# Nanobody mutations at a charged helical site on a Streptomyces protein

A protein surface that mixes charged, polar and nonpolar groups is a difficult one to bind, because covering it displaces water whose interactions must be replaced. The site studied here, on an REase AHJR-like domain-containing protein from Streptomyces, was such a surface, formed by acid-rich helices and an adjoining loop. The binder was a 124-residue nanobody (VHH). All structures were computed and each mutation's effect was inferred from modelling, with nothing measured experimentally.

Target sequence: MAWQNAMMSALRERAERLPPGWKMYTGVVGGEHLPEGFASGIREEFDAVAVGPDGGIIFEVVQQKSANSQAKIARIERIRKRLHRLSGWGVEVIVVPQASRLAQGGEIENRLQAVSELVESGESSGNREFLRAAFVLAFSVLEWTLARHFKDVPEGRPLNVRQMAEKMVSEGILSEDVYREIRELQAVRSEIVHGLSVTATIDGDTVRHIMQVAETVNAELSRVQT

Starting nanobody: QVQLVESGGGLVQAGGSLKVSCAASGRISGGYPLAWFRQAPGKEREFVSGITGSGKTEYADSVKGRFTISRDNTKNTVSLQMDSLKPEDTAVYYCAAGFPFRRNRDEPETYDYWGQGTQVTVSS

Predicted complex (target, then binder):
């Protein structure tokens, strides 16, 4: 099916950026690969779970048109609350764009449209979980933008966001200012994903800032690709 | 690069009015919080006023009701209208820009970009 293929493609893309020693499992049922305390009584199926030496990430893959669903956001919040007792565990939302939007412009514009819709919903409703979801989604667009430069990642050693940004600075593609912004945003994302107390301000301005950083990285990549 | 350039400073009599402006260039957009700080000789920089990308304003207690901050995102500028000026308002006024996720926006350490400053002198 077209949706299942799109979901699996997105998960494969994300898996390529997992740290060393992590492994992704898809179609997780009955608590497979999850910590014993989390899995008790669980009958839900998760789209994917990545497990590493010190923790894991539950992945929820959603269609762009469903990203504003109250039910989807509430589910993510329930998972996050259940994980907050588990050191090193978190939840990450992957939004898959509609195919027609991918065909109508630059890929970054299509990916950022879903972010904009979540921000609008979060601001209109006052629901801070919409804004947190929008932040994580915007960060995934930034990750995707960086990763395009490293499509031929060295075998057995995928780069994380920090390493990608460092290499782009050393190559003269990104400024030190943009690198610092990416590092700060990465720290904020970690607070949200891992369920600890979030010390940063997560509002529409913060999400729009990540969107602007992603656009900046995209523009810098376009400038040097000749 | 990001640049902030202040203008509009000068000499004014106590009780008078003055408007300072700051033009932002580079990657600064309507999403960055902007602020005014001031520094009198021999004193530390102090927060005067700030405005978020969404238009929320904040003022130091010493200037509330006298100063008005505004931004124009089409011109990428922030302005500070200063009314009922007092000699103690004499200072170099600095424009600053920071990231929207930072807290404690009345602290100069939370701002990443600064202008060169413009002198405001209020004579008695």
């Amino acid at each position: 099916m077209a949706w299942q293929n799109a979901m699996m493609s997105a998960l494969r893309e994300r898996a390529e950026r997992l740290p060393p020693g992590w492994k992704m499992y898809t179609g997780v049922v009955g608590g497979e690969h999850l910590p014993e305390g989390f899995a008790s009584g669980i009958r839900e199926e998760f789209d994917a779970v990545a497990v590493g030496p010190d923790g894991g990430i539950i992945f929820e893959v959603v269609q762009q048109k469903s990203a504003n669903s109250q039910a989807k956001i509430a589910r993510i919040e329930r998972i996050r609350k259940r994980l907050h007792r588990l050191s090193g565990w978190g939840v990450e939302v992957i939004v898959v764009p509609q195919a027609s939007r991918l065909a109508q412009g630059g890929e970054i514009e299509n990916r950022l449209q879903a972010v904009s819709e979540l921000v609008e919903s979060g601001e209109s409703s006052g629901n801070r979980e919409f804004l947190r979801a929008a932040f994580v989604l915007a960060f995934s667009v930034l990750e995707w933008t960086l990763a395009r430069h490293f499509k031929d990642v060295p075998e057995g050693r995928p780069l994380n966001v920090r390493q990608m940004a460092e290499k782009m600075v050393s190559e003269g593609i990104l400024s030190e200012d943009v690198y610092r912004e990416i590092r700060e945003l990465q720290a904020v994302r970690s607070e949200i994903v891992h369920g600890l107390s979030v010390t940063a301000t997560i509002d529409g301005d913060t999400v729009r800032h990540i969107m602007q950083v992603a656009e900046t990285v995209n523009a810098e990549l376009s400038r040097v690709q000749t | 690069q990001v640049q902030l350039v202040e203008s509009g400073g000068g000499l004014v009599q106590a009780g008078g009015s003055l408007k300072v402006s700051c033009a932002a260039s580079g990657r600064i957009s309507g999403g960055y919080p902007l602020a005014w700080f001031r520094q009198a000789p021999g004193k530390e920089r102090e927060f005067v006023s700030g405005i978020t990308g969404s238009g929320k304003t904040e003022y130091a207690d010493s200037v509330k009701g006298r100063f008005t901050i505004s931004r124009d995102n089409t011109k990428n500028t922030v302005s500070l209208q200063m009314d009922s000026l007092k000699p103690e308002d004499t200072a170099v006024y600095y424009c600053a820009a920071g990231f929207p996720f930072r807290r404690n926006r009345d602290e100069p350490e939370t701002y990443d970009y600064w202008g060169q400053g413009t002198q405001v002198t209020v004579s008695s």

Numbering is sequential along each chain rather than by an antibody scheme. All mutations were in the binder, and every residue numbered above 124 belongs to the target.

## Trial 1: Arg102Tyr and Arg103Asn

After Arg102Tyr and Arg103Asn in CDR3, the predicted interface was far less stable than the starting one. Binder Arg102 had formed a salt bridge with target Glu184, while Arg103 had rested against Thr199 and hydrogen-bonded to its backbone. The variant could not be placed reliably, and the mutations' effects could not be separated.

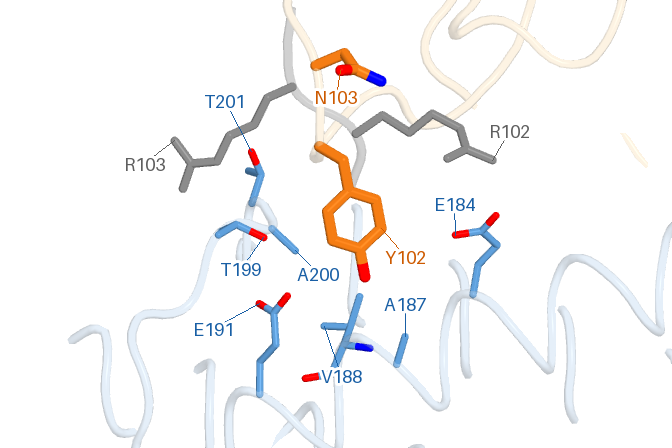
Arg102Tyr and Arg103Asn are overlaid on the earlier pose near target Glu184 and Thr199, with old side chains gray, new ones orange and target residues blue. These views use one predicted model apiece and draw its polar contacts as dashes; the text follows the consensus of the predictions, so the two can differ.

## Trial 2: Pro100Arg and Arg103Lys

Owing to Pro100Arg and Arg103Lys, the modelled complex weakened greatly and had no dependable pose. CDR3 Pro100 had nestled against target Asp205, Thr206 and His209. A long, flexible arginine may have fitted poorly there, although lysine could also have disturbed the contact with Thr199.

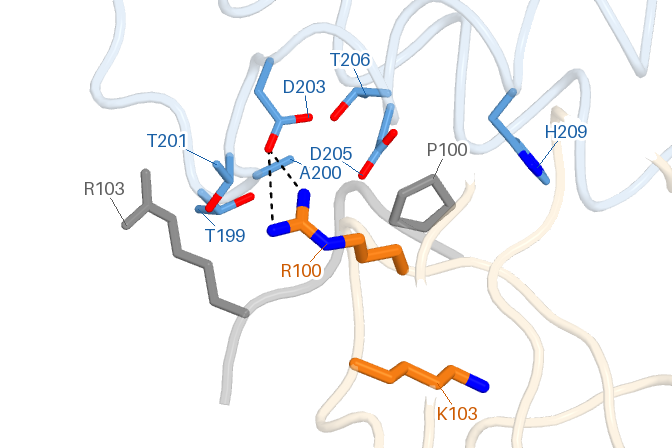
Pro100Arg and Arg103Lys are shown with target Thr199, Asp205, Thr206 and His209.

## Trial 3: Tyr113His

For predicted binding, Tyr113His in CDR3 was a large step backward. The tyrosine had only grazed target Arg180 and Glu181, so its contacts did not explain why the variant lacked a reliable pose.

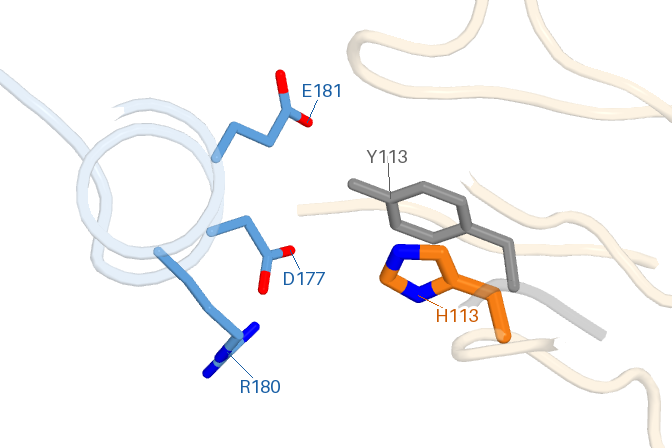
Tyr113His is shown with target Asp177, Arg180 and Glu181.

## Trial 4: Gly53Arg

The computed affinity of the Gly53Arg variant came out far behind, with its placement uncertain. CDR2 Gly53 had hydrogen-bonded through its backbone to target Asp205. Although arginine complements an acid, its bulk may have prevented so close an approach.

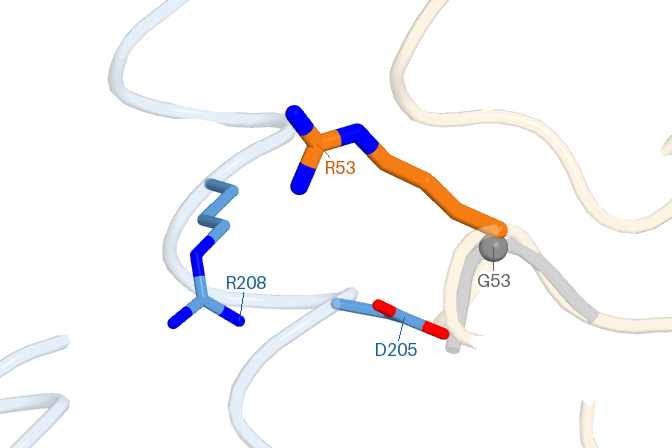
Gly53Arg is shown with target Asp205 and Arg208.

## Trial 5: Tyr32Phe and Pro100Ala

Tyr32Phe and Pro100Ala pushed predicted binding sharply downward, leaving no trustworthy pose. CDR1 Tyr32 had hydrogen-bonded to target Glu181 and leaned on His209. The pair removed both its hydroxyl and the proline ring that stiffened CDR3, and either loss could have contributed.

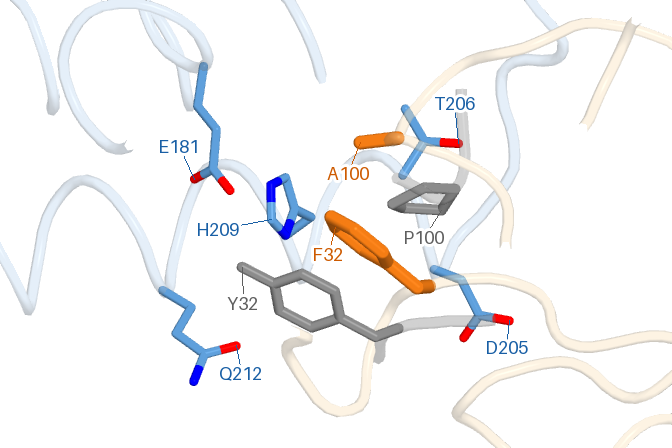
Tyr32Phe and Pro100Ala are shown with target Glu181, Asp205, Thr206 and His209.

## Trial 6: Phe99Leu

By the model's reckoning, Phe99Leu in CDR3 made a much stronger binder, which became the best design so far. Phenylalanine had touched target Glu181 and His209, whereas leucine touched only Glu181. Binder Gly31 gained a backbone hydrogen bond to His209, Tyr32 settled against Glu181, and Thr52 replaced Gly53 in bonding to Asp205. The smaller side chain may have let neighboring loops seat better.

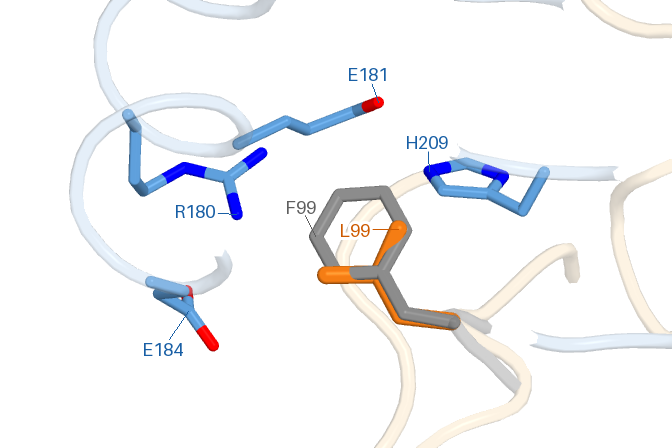
Phe99Leu is shown with target Glu181 and His209.

## Trial 7: Tyr113Phe

The modelled interface after Tyr113Phe was less stable than in the best design so far. Tyr113 had by now lain against target Asp177 and hydrogen-bonded to Arg180 and Glu181, but phenylalanine merely brushed Asp177. Binder Tyr32 also lost Glu181, and new contacts elsewhere did not compensate. The hydroxyl probably suited this charged patch better than a bare ring.

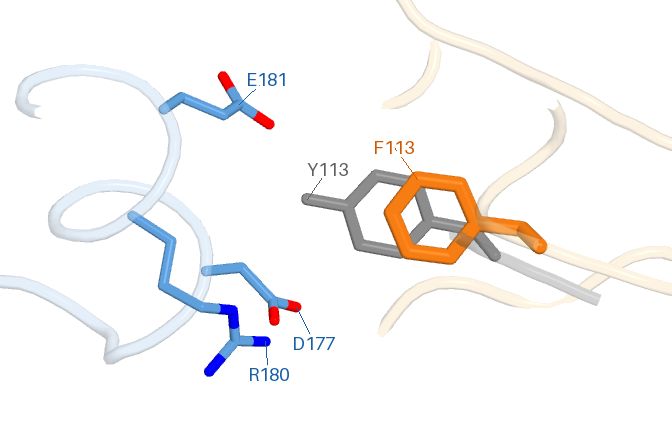
Tyr113Phe is shown with target Asp177, Arg180 and Glu181.

## Trial 8: Tyr32Phe and Phe101Trp

With Tyr32Phe and Phe101Trp, the predicted complex strengthened, and both were carried forward. Phe32 kept target His209 but gave up Glu181. In CDR3, Trp101 retained contact with Glu184, Leu185 and Thr206 and the backbone hydrogen bond to Thr201. It left Val188, reached Glu181 and His209, and hydrogen-bonded to Glu184. An indole, with its broad face and NH donor, plausibly suited this mixed surface, although neither mutation was tested alone.

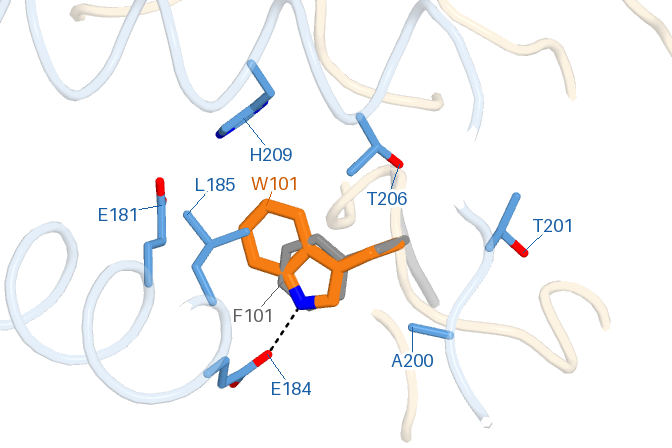
Phe101Trp is shown with target Glu181, Glu184, Leu185, Thr201, Thr206 and His209.

## Trial 9: Tyr113Gly

In terms of computed binding, Tyr113Gly was a major setback. Tyrosine had both packed against and hydrogen-bonded to target Asp177, whereas glycine made no lasting contact. Alongside the histidine and phenylalanine results, this suggested that both tyrosine's ring and its hydroxyl mattered.

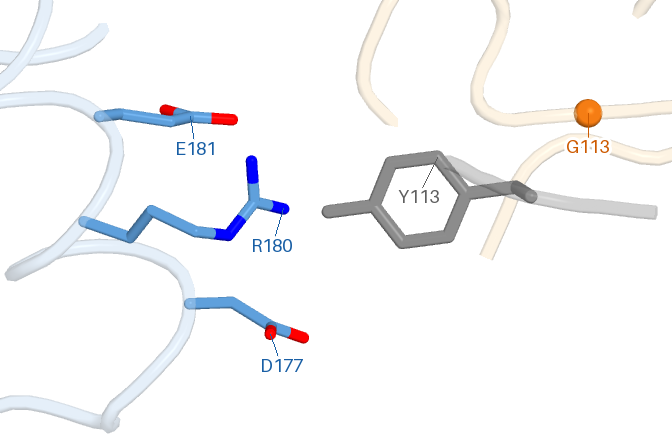
Tyr113Gly is shown with target Asp177, Arg180 and Glu181.

## Trial 10: Arg102Tyr

The predicted affinity of the Arg102Tyr variant fell far behind the best design so far, and no reliable pose emerged. Arg102 had sat near the like charge of target Arg180, but its salt bridge to Glu184 apparently outweighed that repulsion. Neutral tyrosine could not supply the charge.

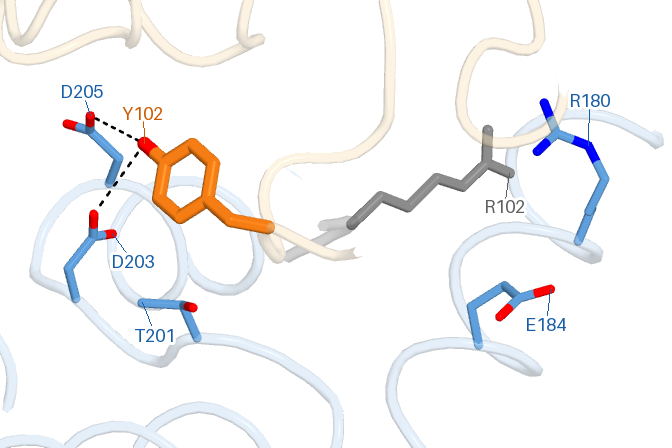
Arg102Tyr is shown with target Arg180 and Glu184.

## Trial 11: Gly31Ser

Gly31Ser in CDR1 moved predicted binding upward and was retained. Glycine had scarcely reached target His209, whereas serine packed against it and hydrogen-bonded to both His209 and Gln212. A small hydroxyl side chain seemed to bridge the gap without crowding it.

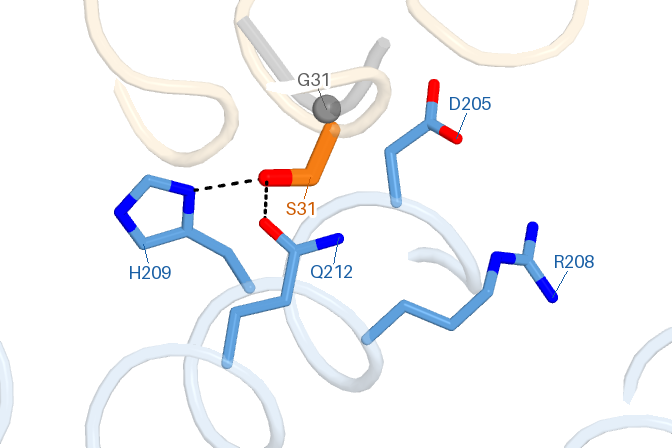
Gly31Ser is shown with target His209 and Gln212.

## Trial 12: Arg27Asp and Ser31Asn

The model rated the variant with Arg27Asp and Ser31Asn a weaker binder than the best design so far. CDR1 Arg27 had formed salt bridges with target Asp177 and Glu181 and touched Val178, while aspartate made no stable contact. Asn31 lay against Asp205, Arg208 and His209, keeping the hydrogen bond to Gln212 but not that to His209. Charge reversal beside acids was a plausible cause, but was not isolated.

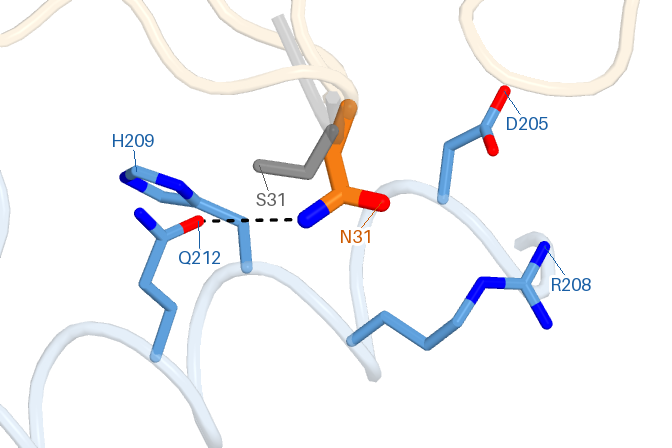
Ser31Asn is shown with target Asp205, Arg208, His209 and Gln212.

## Trial 13: Asp112Ala

After Asp112Ala in CDR3, the predicted interface was about as stable as before, and the mutation was not kept. The salt bridge to target Arg180 disappeared, while binder Tyr113 gained packing against Asp177. The ion pair apparently contributed little on balance.

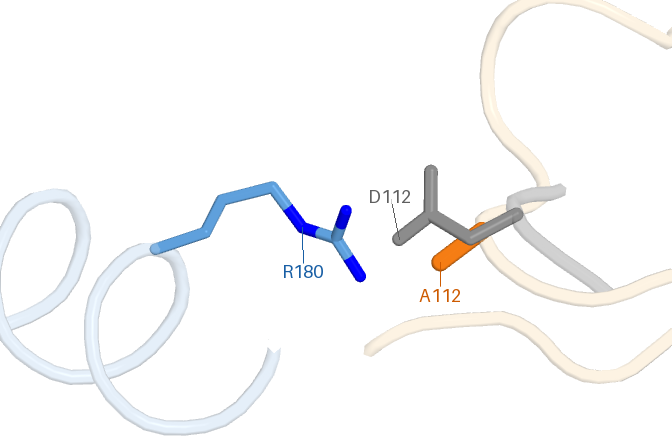
Asp112Ala is shown with target Arg180.

## Trial 14: Arg27Ala and Arg102Ser

Owing to Arg27Ala and Arg102Ser, the computed complex weakened severely and its pose became uncertain. The pair removed the charges facing target Asp177, Glu181 and Glu184. Losing Arg102 might have sufficed, so the role of Arg27 remained unresolved.

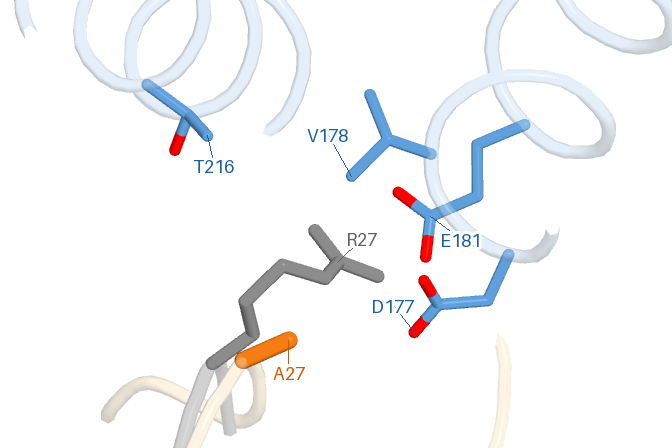
Arg27Ala is overlaid on the earlier pose near target Asp177, Val178 and Glu181.

## Trial 15: Arg103Ala

For predicted binding, Arg103Ala was neither a clear gain nor a clear loss, and arginine was retained. Alanine gave up both the packing and the hydrogen bond at target Thr199. This apparent tolerance hinted that positions 102 and 100 had driven the losses in trials 1 and 2, respectively.

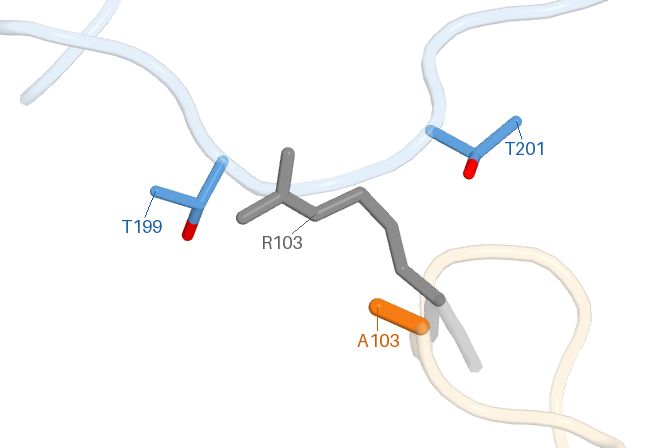
Arg103Ala is shown with target Thr199 and Thr201.

## Trial 16: Gly53Ala

The modelled affinity of the Gly53Ala variant came out ahead, making it the best design so far. Alanine lost glycine's backbone hydrogen bond to target Asp205 and only skimmed that residue. Binder Arg27 lost its salt bridge to Asp177 and took over bonding to Gln212 from Ser29 and Ser31, while Ser31 gained a backbone bond to His209. These exchanges did not clearly explain the gain, though a methyl group may have steadied CDR2 without arginine's bulk.

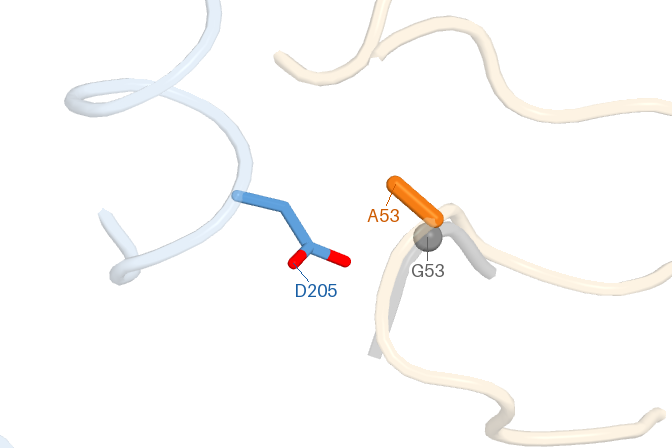
Gly53Ala is shown with target Asp205.

## Trial 17: Arg102Leu

Arg102Leu drove predicted binding steeply downward, with no dependable placement on the target. Like tyrosine and serine, leucine could not form the salt bridge to target Glu184, again suggesting a need for positive charge.

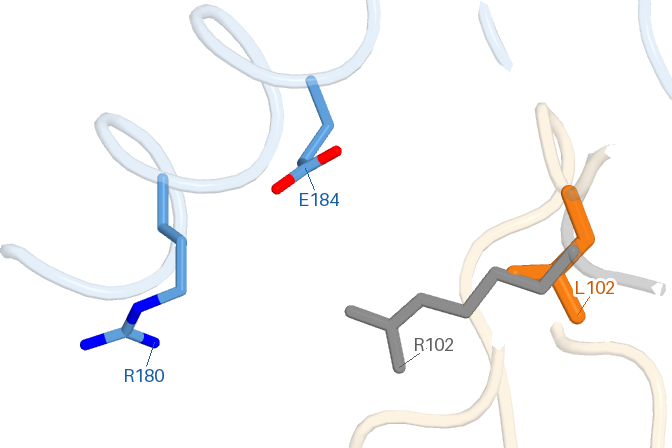
Arg102Leu is shown with target Arg180 and Glu184.

## The final design

The best design overall carried Gly31Ser, Tyr32Phe, Gly53Ala, Phe99Leu and Phe101Trp. It was predicted to bind far better than the starting nanobody, and its interface was modelled with confidence.

Final nanobody: QVQLVESGGGLVQAGGSLKVSCAASGRISGSFPLAWFRQAPGKEREFVSGITASGKTEYADSVKGRFTISRDNTKNTVSLQMDSLKPEDTAVYYCAAGLPWRRNRDEPETYDYWGQGTQVTVSS

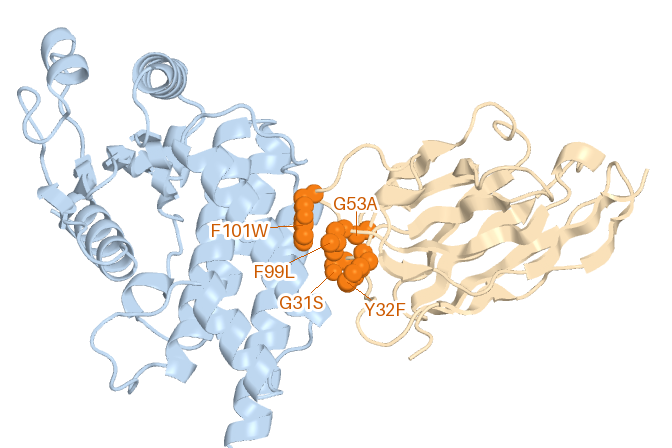
The final complex is shown with the target pale blue, the binder pale orange and the mutated side chains as orange spheres.

## What the target wants from a binder

The predictions favored an interface centered on CDR3, with Arg102 paired to target Glu184, Pro100 against Asp205, Thr206 and His209, and Tyr113 offering a ring and hydroxyl to Asp177 and Arg180. Leucine was preferred to phenylalanine at 99. Trp101, spanning the helices and bonding to the Thr201 backbone, was favored together with Phe32.

Around this core, small side chains fared well: serine at 31 against target His209, and alanine at 53, between the Thr52 and Ser54 that bonded to Asp205. Arginine at 27 complemented Glu181, although, as for Pro100, the evidence came only from paired mutations. Asp112 and Arg103 each appeared dispensable. The predictions argued against neutral residues at 102, bulk at 53, replacing Tyr113 and, more tentatively, an acid at 27 or the loss of Pro100.